The binder covered the N-terminal stretch of Rpo4, a subunit of archaeal RNA polymerase, together with the helices beside it. This surface offered an exposed strand edge and a hydrophobic patch bordered by charged residues. All structures and binding outcomes here came from computational prediction, and none was measured in an experiment.

Target sequence: MIGKKILDVKEVTLAEVKEILEMPSDIEMGFEQAKTLDYTKKMAKLSKEKSEELISELMSEIAKLNRAKAVKIADILPRKKEEIDQIFSKETYSLTEDEVNKIIEIVEKYRKA

Starting design, a 66-residue minibinder: QSIEYFDDKGRLRIVEKLELPNKIFFAFKAEKDEDGYTILVVQGYDKDKKPDEPEDSQFYIVKLEK

This is the structural model for those sequences.
């Protein structure tokens, strides 16, 4: 037994990273942690709870989405097809126009909150 | 790839091989959850070196055995 066993791995939003980094700690924050906290403060657009609601709705409505993509959508809140296409640019599949429109529609609900 | 973290006593610990889709990844924070499990915050990216800013990164929570 060389190292600690992994029980779970989950992709997480910038909002969740922000919450984790903002928790009180006995250990002084290192340079990388401080830099990442600054980034999440600038870029996280939704609360952790709203981000997870968005992720859940996206994955239930668009069958092609995995959690990694839903997390990216929740962090970026794309406004238009071009921004969505960039998120999927390295995939071997493409979204239909209906799927793109559904993503935009869902994202707009959460942006207005 | 293996990753390392410092436990609550400052000891360097090694995690079993972690497989992620990113080219490079590293843990930058370790914490204990409510049940006492260690949670690592891991940053992954697809470039050959760590970016100056966390842009284009994917973040993960990795839960370890007690």
């Amino acid at each position: 037994m060389i190292g600690k066993k992994i029980l779970d791995v989950k992709e997480v939003t910038l909002a969740e990273v922000k919450e984790i980094l903002e928790m009180p700690s006995d250990i002084e924050m290192g340079f990388e942690q401080a830099k990442t906290l600054d980034y999440t403060k600038k870029m996280a657009k939704l609360s952790k709870e709203k981000s997870e609601e968005l992720i859940s709705e996206l994955m239930s409505e668009i069958a092609k989405l995995n959690r990694a993509k839903a997390v990216k959508i929740a962090d970026i809140l794309p406004r238009k097809k071009e921004e969505i296409d960039q998120i999927f640019s390295k995939e071997t599949y493409s979204l239909t126009e209906d799927e793109v429109n559904k993503i935009i529609e869902i994202v707009e609900k959460y942006r207005k909150a | 790839q293996s990753i390392e973290y410092f436990d609550d006593k400052g000891r360097l610990r090694i995690v079993e091989k972690l497989e992620l889709p990113n080219k490079i990844f590293f843990a930058f924070k370790a914490e204990k959850d409510e049940d006492g499990y260690t949670i690592l915050v891991v940053q992954g990216y697809d470039k050959d070196k760590k970016p100056d800013e966390p842009e284009d990164s994917q973040f993960y929570i990795v839960k370890l055995e007690k």

In the starting model, binder F59 to K63 paired with the target strand spanning L7 to V12, and binder I14 and E16 formed backbone hydrogen bonds with target K4. Binder F28, K29 and V41 lay against the helices. This design served as the initial working design.

In the E55F/Q58E mutant, predicted target binding was preserved. Binder loop residue E55 had rested on target Y39, whereas F55 found no steady partner, and binder P54 also left Y39. In the pairing strand, E58 gave up the contact of Q58 with target E11 and only grazed K72. These contacts appeared dispensable, and the working design was unchanged.

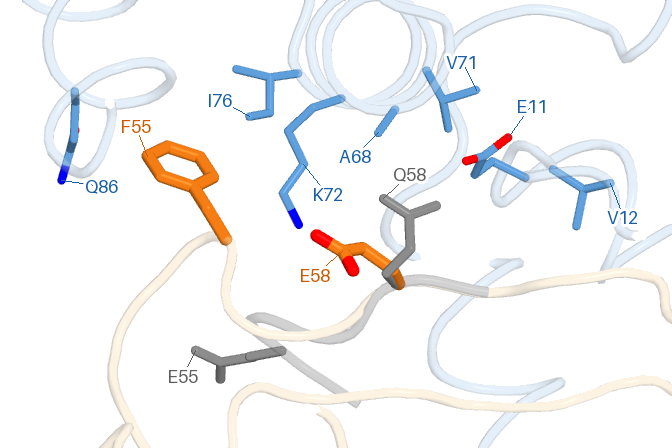
Q58E and E55F near target E11, K72 and I76, with old side chains in gray, new ones in orange and target residues in blue. In every panel, a dashed line is a polar contact in that particular model; only those that persist from model to model count as bonds in the text.

Under D46S/F59H, predicted affinity went down. Binder F59, in the pairing strand, had lain against target L14, V17 and T36. H59 kept the backbone bond to target V12 but packed only against V17, while position 46 grazed target K90 with either side chain. The smaller, more polar imidazole probably suited this hydrophobic site less well, and the pair was dropped.

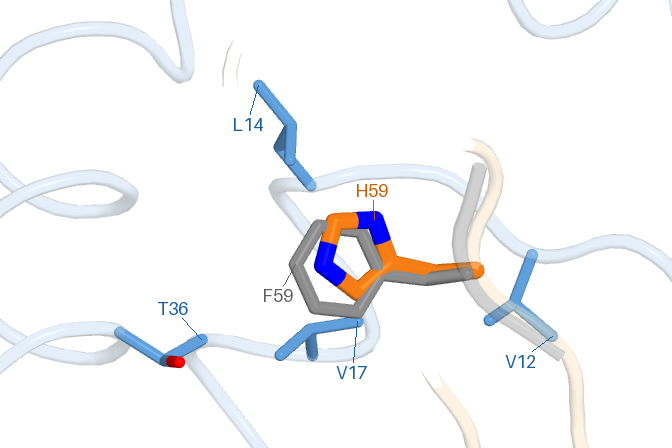
F59H with target V12, L14, V17 and T36.

In the model, F28L/P54L left the binder better at binding the target. Binder strand residue L28 kept the backbone hydrogen bond to target Q33 and the contact with T36, but packed against E32 instead of L21 and Q33. In the loop, L54 reached target K35 as well as Y39, and binder K29 gained a hydrogen bond to the backbone of target I20. Flexible aliphatic side chains may have fitted this helical face more closely than the rings did. Both mutations entered the working design.

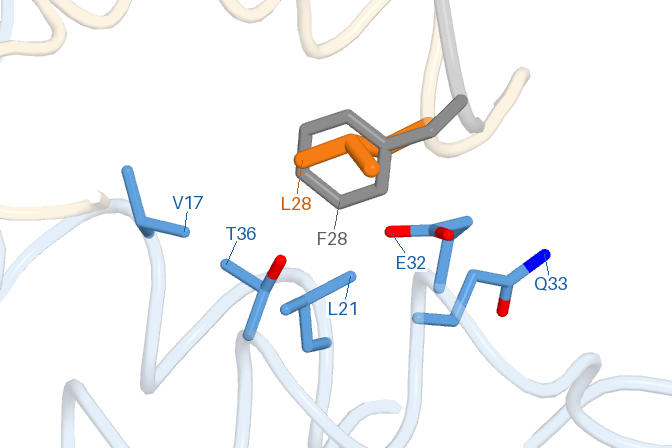
F28L with target L21, E32, Q33 and T36.

With V41L/Q58S in place, the target was predicted to be engaged about as well as by the working design. The longer L41, on a binder strand, added target L21 to its contacts with V17 and I20. However, S58 lost target E11, and binder L28 and K29 lost E32 and L21, respectively. Gains and losses may have cancelled, and neither mutation was kept.

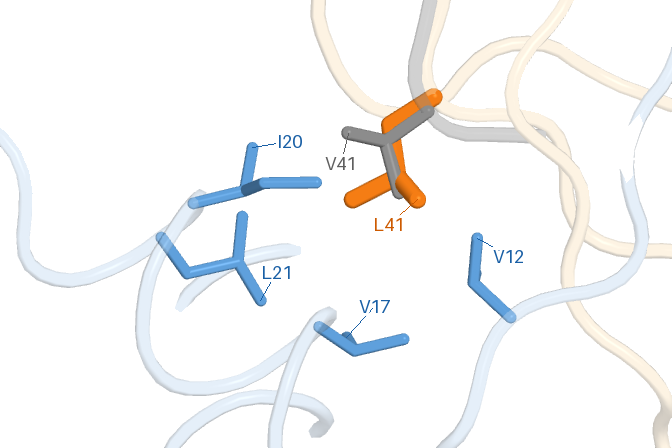
V41L with target V17, I20 and L21.

The P21D/I61A mutant showed enhanced binding in the prediction. Binder loop position 21 had no steady target contact before or after. A61 retained the backbone pairing with target K10 but lost the packing of I61 against V12 and I20, while binder K29 gained contact with I20. A smaller side chain might have let the surfaces settle together, but the contacts did not clearly explain the improvement. Both mutations were carried forward.

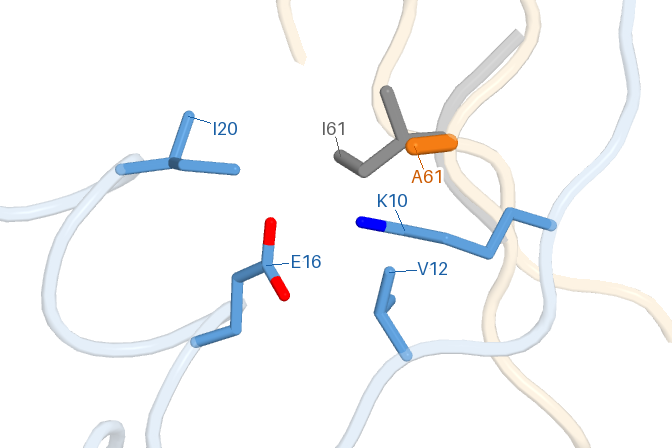
I61A with target K10, V12 and I20.

Under D46V/K63W, computed affinity fell sharply. W63 preserved the strand's backbone bonds to target L7 and D8, but its side chain shifted from L7 and D8 to D8 and K10. V46 no longer grazed target K90, and binder E16 lost contacts with target K4, K5 and I6. A bulky indole may have been a poor substitute for lysine beside acidic D8, although losing the binder's aspartate could also have mattered. The pair was discarded.

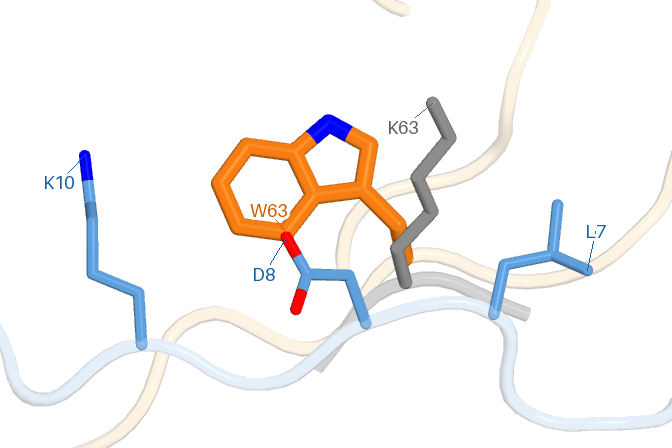
K63W with target L7, D8 and K10.

Y60R/L64M appeared in the model to leave the binder far worse at binding. Binder Y60 had lain across target V9, K10 and E11, and L64 against I6. The mutant could not be placed on the target with confidence, so its contacts were unknown. Both residues belonged to the pairing strand, suggesting that its side-chain packing mattered alongside its backbone bonds. The working design stood.

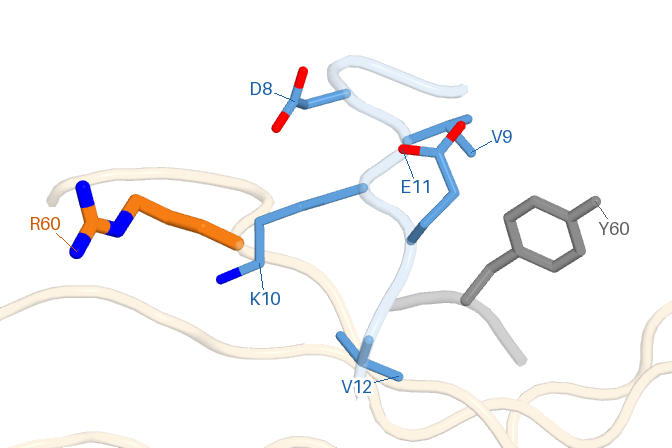
Y60R, laid onto the earlier design's pose, with target V9, K10 and E11.

With Y5L/F26L in place, predicted engagement was weaker than for the working design. Binder Y5 had grazed target K4 and F26 had rested on E32, but neither leucine made a steady contact. Binder I14 and E16 also lost their backbone bonds to target K4, and V15 left I6. The two aromatic strand residues may have supported the binder's sheet and thereby its hold on the target's N-terminus. Both were retained.

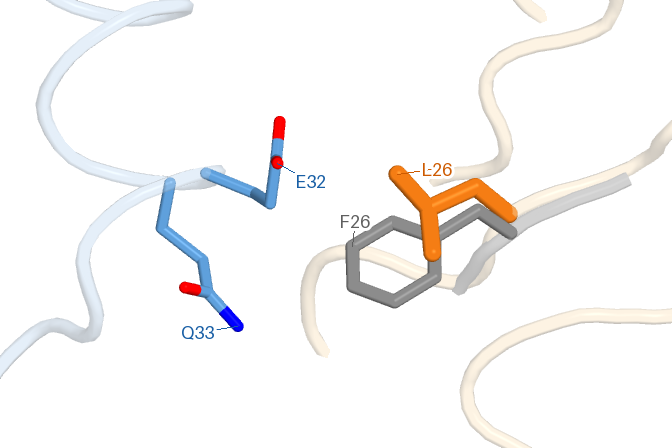
F26L with target E32 and Q33.

In the K29I/E55L mutant, predicted binding was greatly diminished. Binder I29 still packed against target I20 and L21 but lacked the amine with which K29 could hydrogen-bond to the backbone of I20 and M23. L55 moved from the fringes of target Y39 and K72 onto I76. The pose shifted, adding a salt bridge from binder D56 to target K90 but breaking the bonds from binder I14 and E16 to target K4. Lysine may have anchored the pose at the helix end, and the pair was rejected.

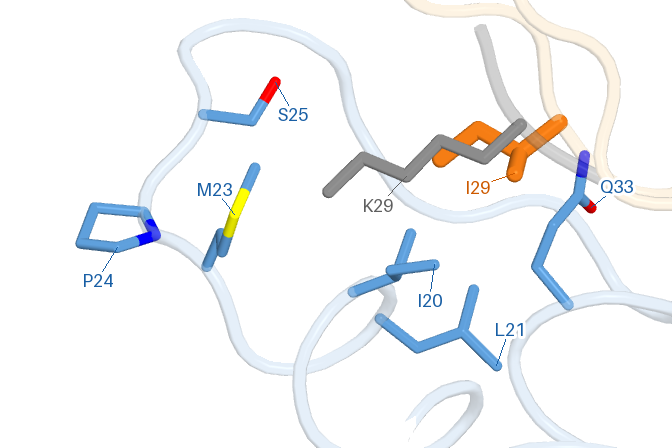
K29I with target I20, L21 and M23.

Under L28Y/E31D, modelled affinity dropped steeply. Binder Y28 packed against target E32, Q33 and T36 and hydrogen-bonded to T36, but lost the backbone bond that L28 had made to Q33. Position 31, on the same strand, touched target M23 either way. These changes did not readily explain so large a loss, particularly as phenylalanine at 28 had maintained the Q33 bond. Neither mutation was adopted.

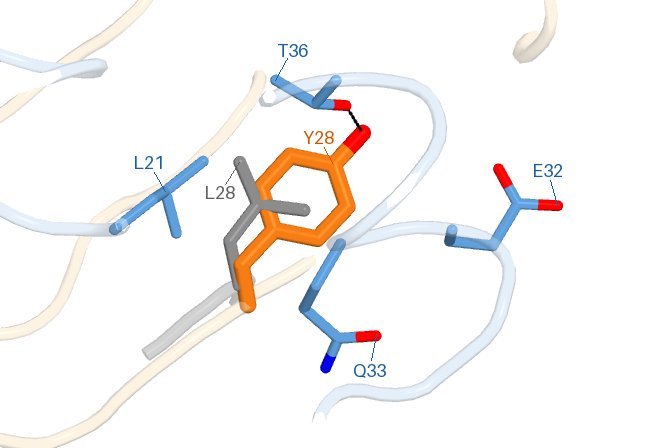
L28Y with target E32, Q33 and T36.

In the model, L18F/Q58M made the binder worse at binding. M58 kept target E11 and extended to A68 and K72, but in the binder loop, F18 contacted target I2 instead of I6. The bonds from binder I14 and E16 to target K4 disappeared, as did the contact of V15 with I6. Disruption at the target's N-terminus probably outweighed the added packing, and the working design was retained.

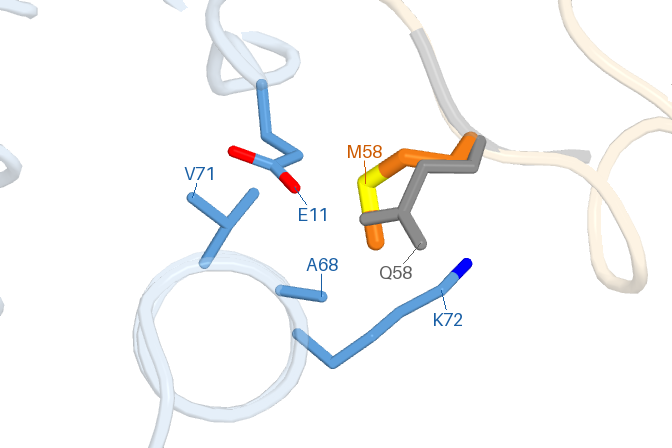
Q58M with target E11, A68 and K72.

With Y5F/E16D in place, the target was predicted to be engaged less well. Binder E16 had reached along target K4, K5 and I6 and hydrogen-bonded to the I6 backbone. The shorter D16 kept only its contacts with K4, and binder F5 no longer grazed that residue. Since the charge was unchanged, reach may have mattered at 16, although the missing tyrosine hydroxyl remained a possible cause. The pair was set aside.

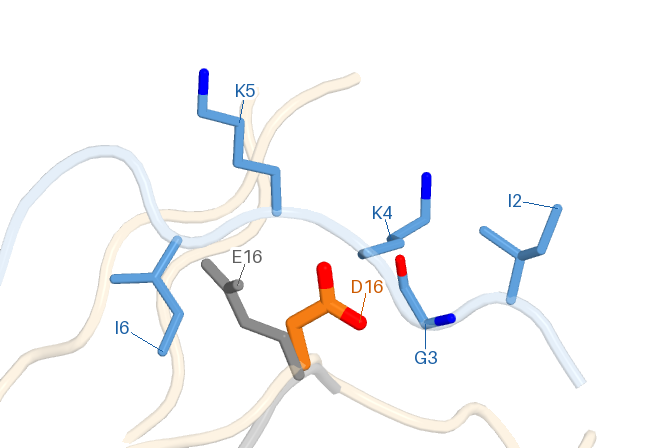
E16D with target K4, K5 and I6.

The E31Y/D56K mutant had enhanced predicted binding. Binder E31 had touched only target M23, whereas Y31 covered both I20 and M23, plausibly because an aromatic ring better matched these nonpolar side chains. In the loop, K56 grazed target K72, where D56 had made no steady contact, and binder F26 left target E32. The two effects were not separated, and both mutations joined the working design.

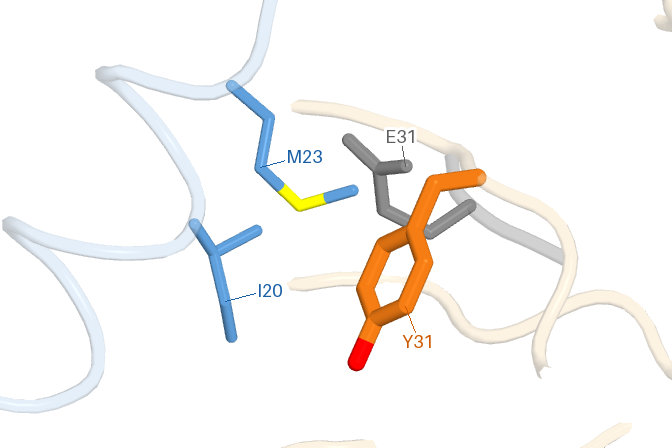
E31Y with target I20 and M23.

Under P51R/K66N, predicted affinity held steady. Binder loop residue P51 had made no steady contact, but R51 formed a salt bridge with target E32, and binder D52 gained another with target K35. Position 66 only brushed target K4 in either form. Water competes strongly for exposed charges, which may explain why the new bridges brought no net benefit. The pair was not kept.

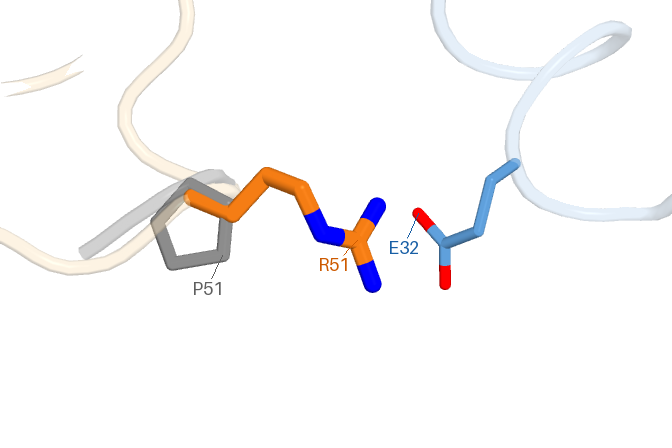
P51R with target E32.

P51R/F59Y appeared in the model to leave binding no better or worse. Binder R51 again bridged to target E32. Y59 lost target T36 but kept the backbone bond to V12 and, unlike histidine, packed against both L14 and V17. This suggested that a six-membered aromatic ring covering those two residues sufficed. The working design remained the same.

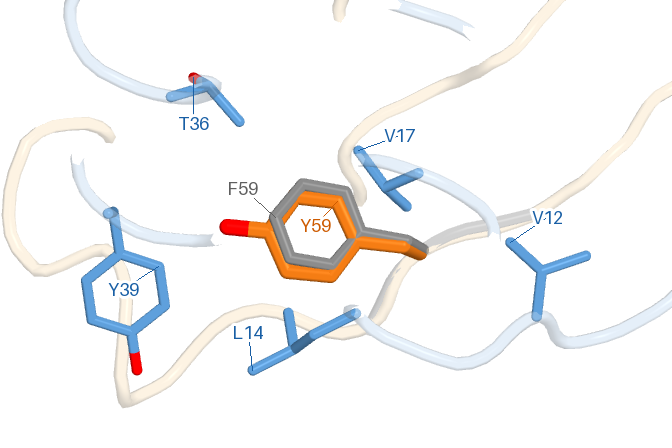
F59Y with target V12, L14, V17 and T36.

With L18W/E65K in place, predicted engagement fell below that of the working design. Binder W18 kept target I6 and added V9. K65, just beyond the pairing strand, retained the backbone pairing with target K5 but lost contact with K4 and a further hydrogen bond to K5. Binder Y60 and K63 also lost packing against target K10 and L7, respectively. Repulsion from the target lysines or crowding by tryptophan could have been responsible, and the pair was dropped.

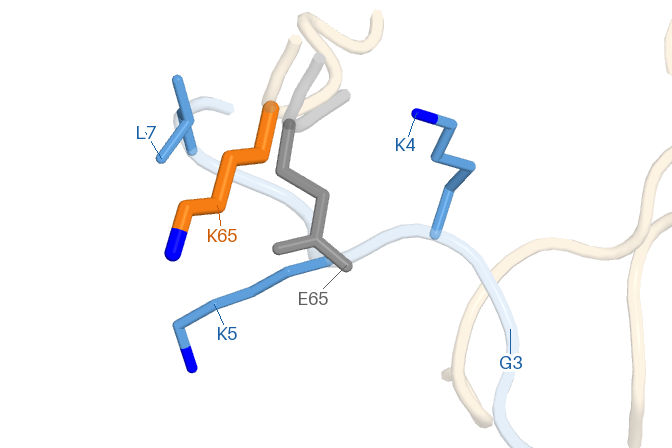
E65K with target K4, K5 and L7.

The best design overall carried P21D, F28L, E31Y, P54L, D56K and I61A. It was predicted to bind far better than the starting design, with a confidently modelled interface.

Final sequence: QSIEYFDDKGRLRIVEKLELDNKIFFALKAYKDEDGYTILVVQGYDKDKKPDELEKSQFYAVKLEK

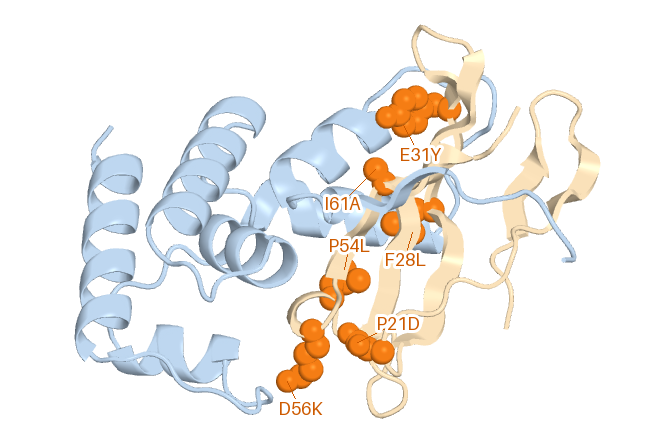
The final complex, with the target in pale blue, the binder in pale orange and side chains that differ from the start as orange spheres.

Taken together, the predictions favored a binder strand paired along target L7 to V12, with phenylalanine or tyrosine at binder 59 over target L14 and V17, Y60 across the target strand, a small residue at 61, and K63 and L64 retained. At the target's basic N-terminus, they favored glutamates at binder 16 and 65, with L18 against target I6. On the helices, they favored leucines at binder 28 and 54, K29 for hydrogen bonds to the target backbone, and Y31 over target I20 and M23. Because mutations came in pairs, these preferences remained inferences.

Extra salt bridges at the rim brought no predicted gain, and binder 58 tolerated glutamate or serine. The changes to avoid were those found in the weaker designs: large aromatics at binder 18 or 63, tyrosine at 28, histidine at 59, arginine at 60, lysine at 65, a shorter acid at 16, replacement of Y5, F26 or K29, and changes that loosened the backbone bonds to target K4.